Student: The site on this target, cytidine deaminase, features a phenylalanine on a helix facing an 82-residue minibinder.

The target sequence is MIGVVERPEWDTYFFRMATLVATRSTCPSRAVGCVIVDMDTKHVLSTGYNGSPRGTAHCGKGCASRESGKSWEKCRAVHAELNAILNAAKNGVGTDGCRMYLTTTPCVFCSRTLINAGVKEVYAMAKYTHDDAIALLNEGGIHVKVISPVELTDLVRFV

The starting binder is SEMEIKEAIQQETKDILDEAEAELEELDIDKSKKKYLKEEFKEFKSDILALAEYGRKNNYSILQMQMIRDAAKDALQTIKDQ

What surrounds that ring?

Tutor: Every structure and outcome here is a computational prediction, with nothing measured. The ring is target Phe109, met by Glu40, Phe41 and Phe44 from the binder's second helix and Ala75, Thr78 and Ile79 from its third. The third helix also makes polar contacts with target Arg112, Thr113 and Asn116.

Student: What does the first round's binder substitution, p.Asp47Phe in helix 2, do?

Tutor: It scores about level with the start and is not kept. Aspartate lies against target Val78 and His79, while phenylalanine meets His79 and Leu82, exchanging one nonpolar neighbour for another.

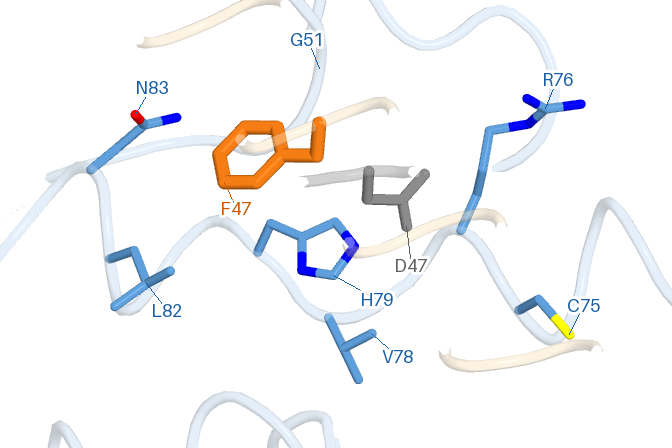
The p.Asp47Phe substitution, with the old side chain gray, the new one orange, and target residues including Val78, His79 and Leu82 blue. Each close-up shows one of several predicted models, with close polar atoms joined by dashes; the text counts only contacts that most of the models share.

Student: And p.Leu37Ile, in the same helix?

Tutor: It underperforms the start in silico. Leucine grazes target Val108 and Phe109; isoleucine rests against Phe109, while binder Tyr36 loses target Asp132. Branching near the backbone may suit this helix less well.

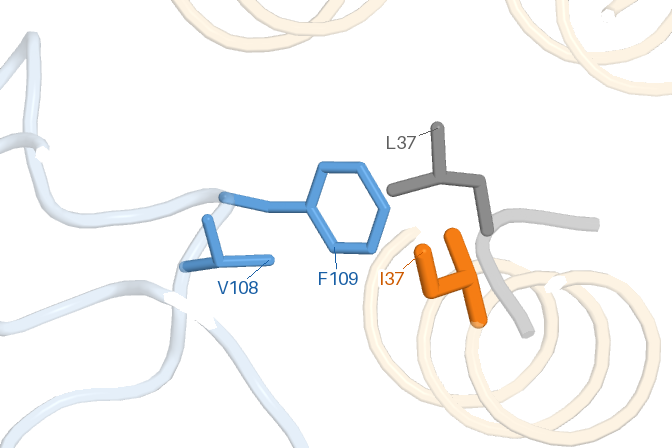
Binder p.Leu37Ile beside target Val108 and Phe109.

Student: What about reversing a helix 2 charge with p.Glu43Lys?

Tutor: The model sees little difference, so the start stands. Glutamate has no lasting partner, whereas lysine reaches target Trp72, and binder Tyr54 picks up target Arg54. Binder Tyr36 again loses Asp132. New contacts need not improve a design.

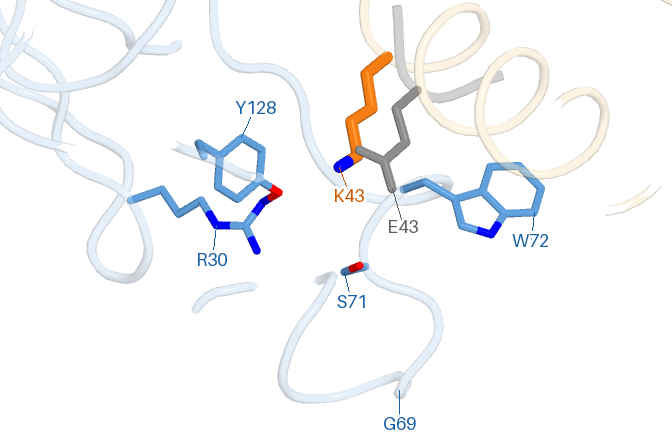
Binder p.Glu43Lys with target Arg30, Trp72 and Tyr128.

Student: How does p.Leu63Val + p.Ile79Met fare in helix 3?

Tutor: It scores below the start. Leu63 has no regular contact and Ile79 touches target Phe109, but the variant cannot be placed reliably. Neither substitution can be blamed alone.

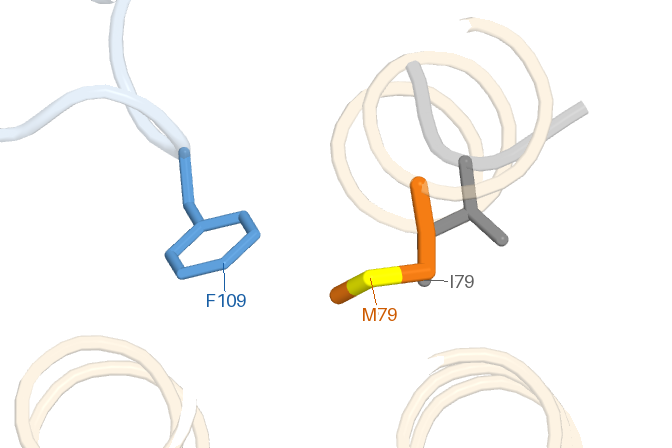
Binder p.Ile79Met beside target Phe109.

Student: And p.Asp74Asn, also in helix 3?

Tutor: By the model, it is more likely to bind, and it becomes the best design so far. Both side chains lean on target Arg112 and hydrogen-bond to Thr113 and Asn116. An amide can donate as well as accept hydrogen bonds and avoids burying a charge, which may suit those neutral partners. Elsewhere, binder Asp47 gains a hydrogen bond to target His79 and leaves Val78, and binder Tyr36 loses Asp132.

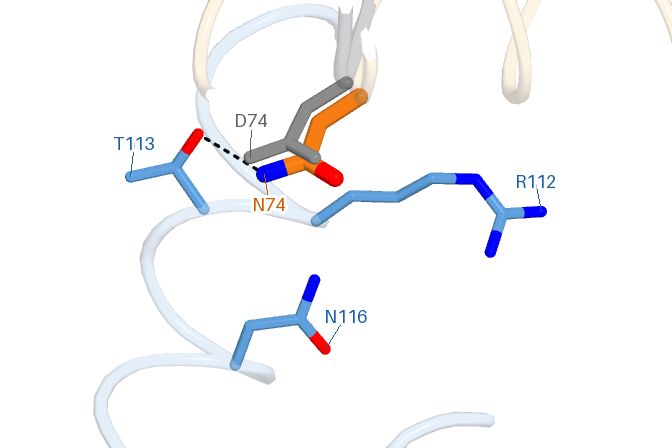
Binder p.Asp74Asn among target Arg112, Thr113 and Asn116.

Student: With Asn74 carried forward, what comes of p.Phe44Pro + p.Leu51Trp in helix 2?

Tutor: The pair scores far below the best design so far. Phe44 had covered target Phe109 and Cys110, and Leu51 had met Val78 and Leu82; now no dependable complex emerges. Proline may disrupt the helix and tryptophan may crowd the interface, but their effects are not separated.

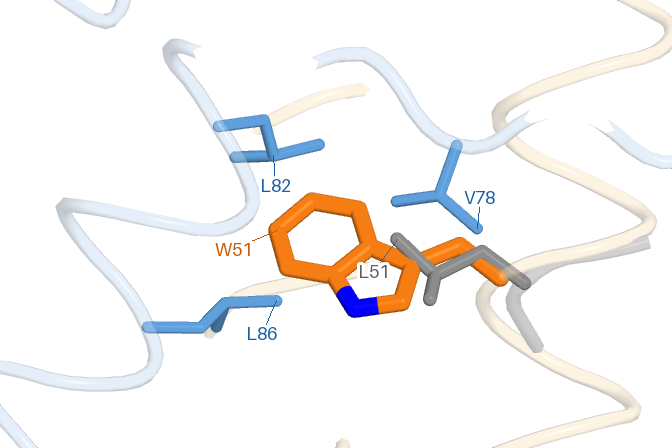
Binder p.Leu51Trp, overlaid on the earlier pose, with target Val78, Leu82 and Leu86.

Student: What does p.Gln77Asp do in helix 3?

Tutor: It roughly ties, and Gln77 stays. Either residue rests against target Arg112, and the added negative charge yields no predicted salt bridge.

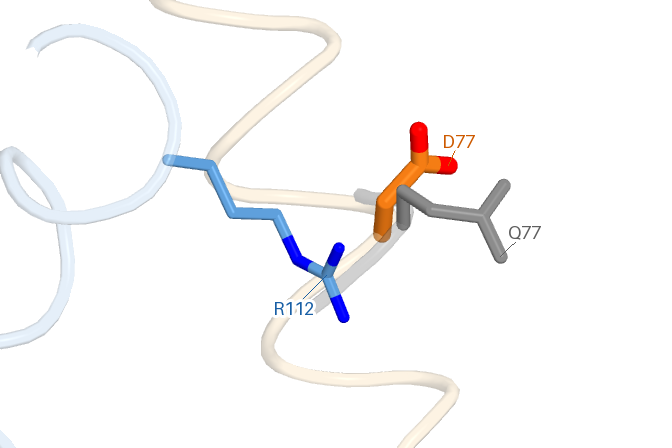
Binder p.Gln77Asp next to target Arg112.

Student: And p.Leu51Asn + p.Ile79Val, spanning both helices?

Tutor: That variant is far less likely to bind, by the model. Leu51 had contacted target Val78 and Leu82, and Ile79 had contacted Phe109, but the variant's placement is uncertain. A polar group on a greasy patch, a shorter side chain by the ring, or both could be responsible.

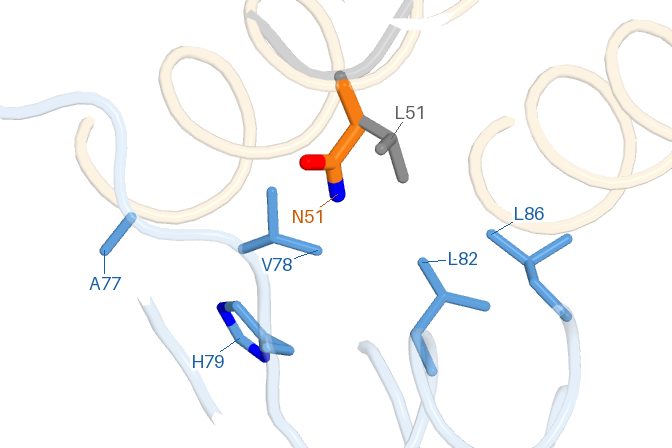
Binder p.Leu51Asn, overlaid on the earlier pose, with target Val78, His79 and Leu82.

Student: Back at position 47, how does p.Asp47Ser do?

Tutor: It outperforms the best design so far in silico and is kept. Aspartate touches and hydrogen-bonds to target His79; serine instead bonds to the backbone of Ala77. Since phenylalanine made little difference earlier, the benefit plausibly comes from a small hydroxyl reaching the backbone, beyond simply removing the charge.

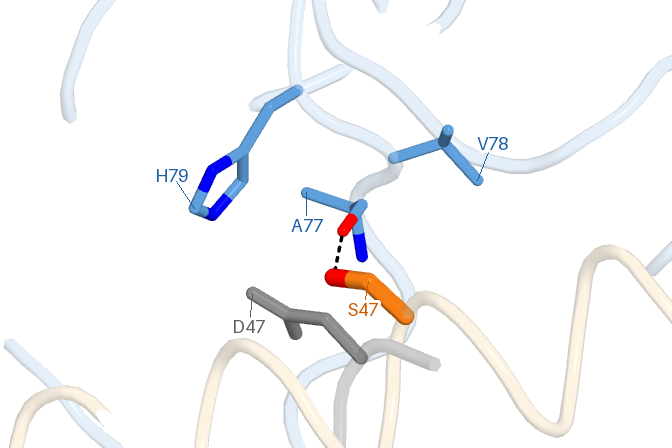
Binder p.Asp47Ser by target Ala77, Val78 and His79.

Student: Building on Asn74 and Ser47, what about p.Glu40Trp in helix 2?

Tutor: It underperforms by a wide margin in silico. Glutamate lies along target Phe109, whereas tryptophan leaves the model without a trustworthy arrangement. The bulky indole may not fit beside that ring.

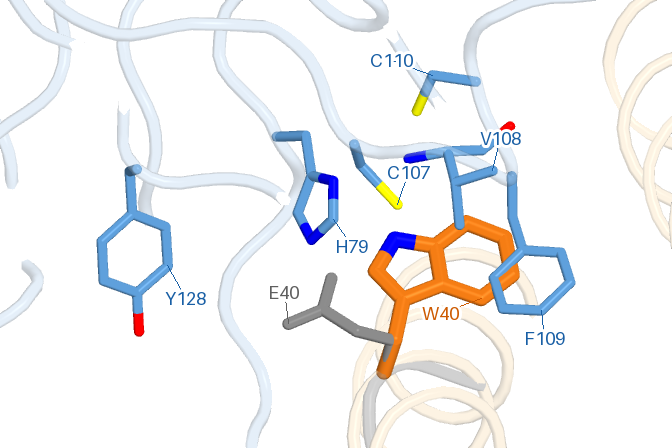
Binder p.Glu40Trp, overlaid on the earlier pose, with target Cys107, Phe109 and Tyr128.

Student: And p.Tyr54Lys, further along that helix?

Tutor: It scores about the same, so Tyr54 remains. Tyrosine contacts Pro53 and Arg54 in a target loop, and lysine retains only Pro53, suggesting that the Arg54 contact adds little.

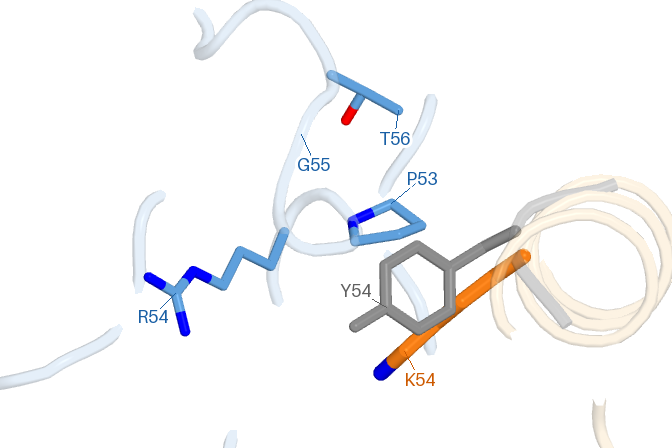
Binder p.Tyr54Lys near target Pro53, Arg54 and Thr56.

Student: What happens with p.Gln64Lys in helix 3?

Tutor: The prediction hardly moves, and Gln64 stays. The contact shifts from target Lys90 to Leu86 with no evident benefit.

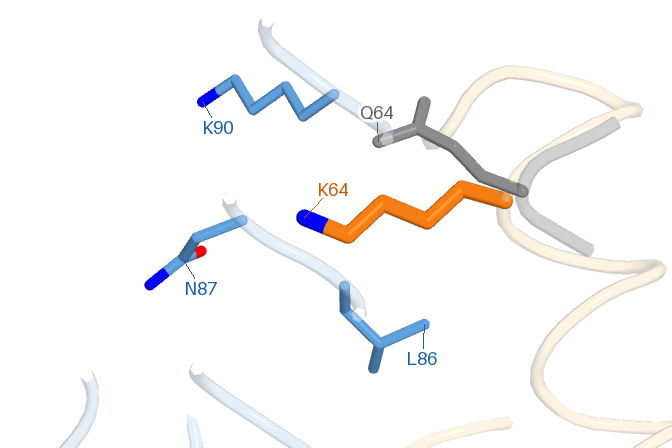
Binder p.Gln64Lys with target Leu86, Asn87 and Lys90.

Student: How about p.Glu39Ser in helix 2?

Tutor: By the model, it is about as likely to bind, and it is not adopted. Glutamate only brushes target Trp72, and serine has no consistent partner. Binder Glu43 also loses target Cys75, apparently at little cost.

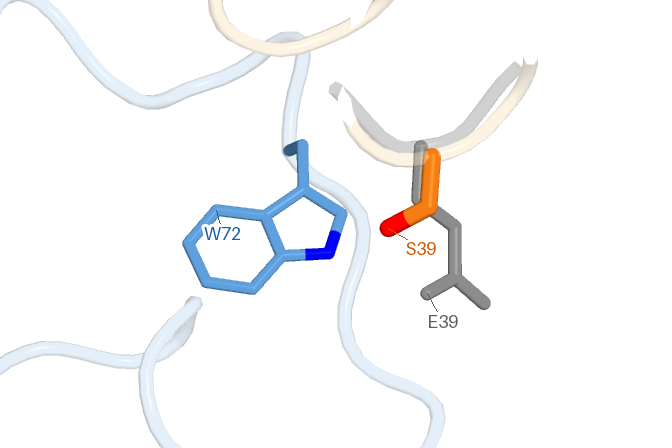
Binder p.Glu39Ser near target Trp72.

Student: And p.Lys33Tyr + p.Ala71Ile, in helices 2 and 3 respectively?

Tutor: Together they score above the best design so far, and both are kept. Lys33's salt bridge to target Asp132 gives way to tyrosine lying against His130 and Asp132. Ala71 scarcely reaches target Leu82 and Thr113, while isoleucine settles against Leu82 and Leu86. Binder Gln64 and Thr78 lose target Lys90 and Phe109, respectively. Fuller packing may explain the gain, though neither substitution is tested alone.

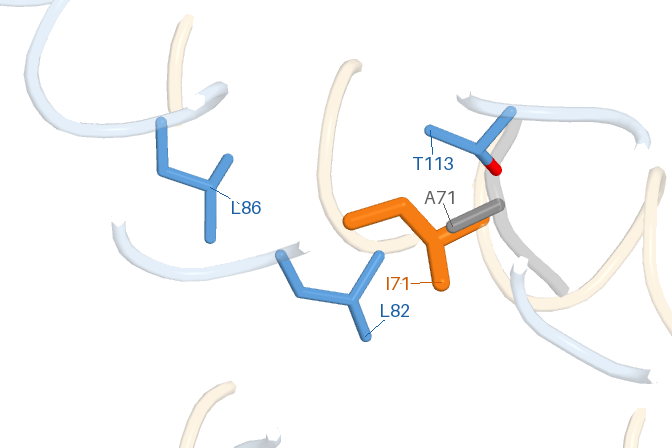
Binder p.Ala71Ile with target Leu82, Leu86 and Thr113.

Student: What does p.Ala75Met do in helix 3?

Tutor: It scores below that design, so Ala75 stays. Both residues touch target Phe109, and the variant adds a hydrogen bond from binder Glu40 to target Tyr128, with binder Phe44 reaching target Leu82 and binder Ser47 reaching target Arg76. These contacts do not explain the decline.

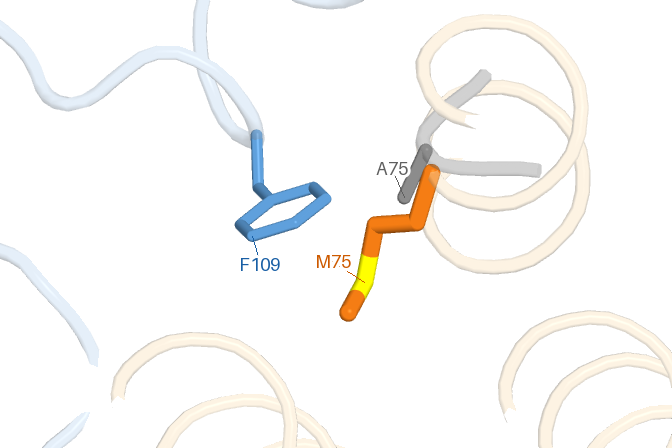
Binder p.Ala75Met beside target Phe109.

Student: Which design is best overall?

Tutor: The one carrying p.Lys33Tyr + p.Asp47Ser + p.Ala71Ile + p.Asp74Asn, which scores far above the start and has a confidently predicted interface.

Its sequence is SEMEIKEAIQQETKDILDEAEAELEELDIDKSYKKYLKEEFKEFKSSILALAEYGRKNNYSILQMQMIRDIAKNALQTIKDQ

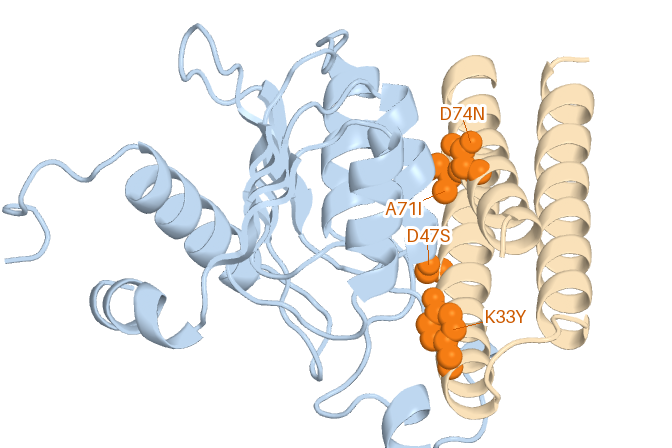
The whole final complex, with the target pale blue, the binder pale orange, and side chains that differ from the start as orange spheres.

Student: So what does this target want from a binder?

Tutor: The predictions favor surrounding target Phe109 with binder Leu37, Glu40, Phe41, Phe44, a small Ala75 and Ile79. Nonpolar binder Leu51, Met67 and Ile71 cover the patch formed by target Val78, Leu82, Leu86 and Ala89.

Around that core, they favor a neutral amide at binder position 74 for target Thr113 and Asn116, and a small hydroxyl at 47 for the target's Ala77 backbone. Binder Tyr33, favored together with Ile71, meets target His130 and Asp132, while binder Glu43 and Asp81 form salt bridges with target Arg66 and Arg112.

They disfavor tryptophan at 40, methionine at 75 and isoleucine at 37, all beside target Phe109, as well as the paired substitutions that disturb binder Phe44, Leu51 or Ile79. The charge changes tried at binder positions 39, 43, 54, 64 and 77 make little predicted difference.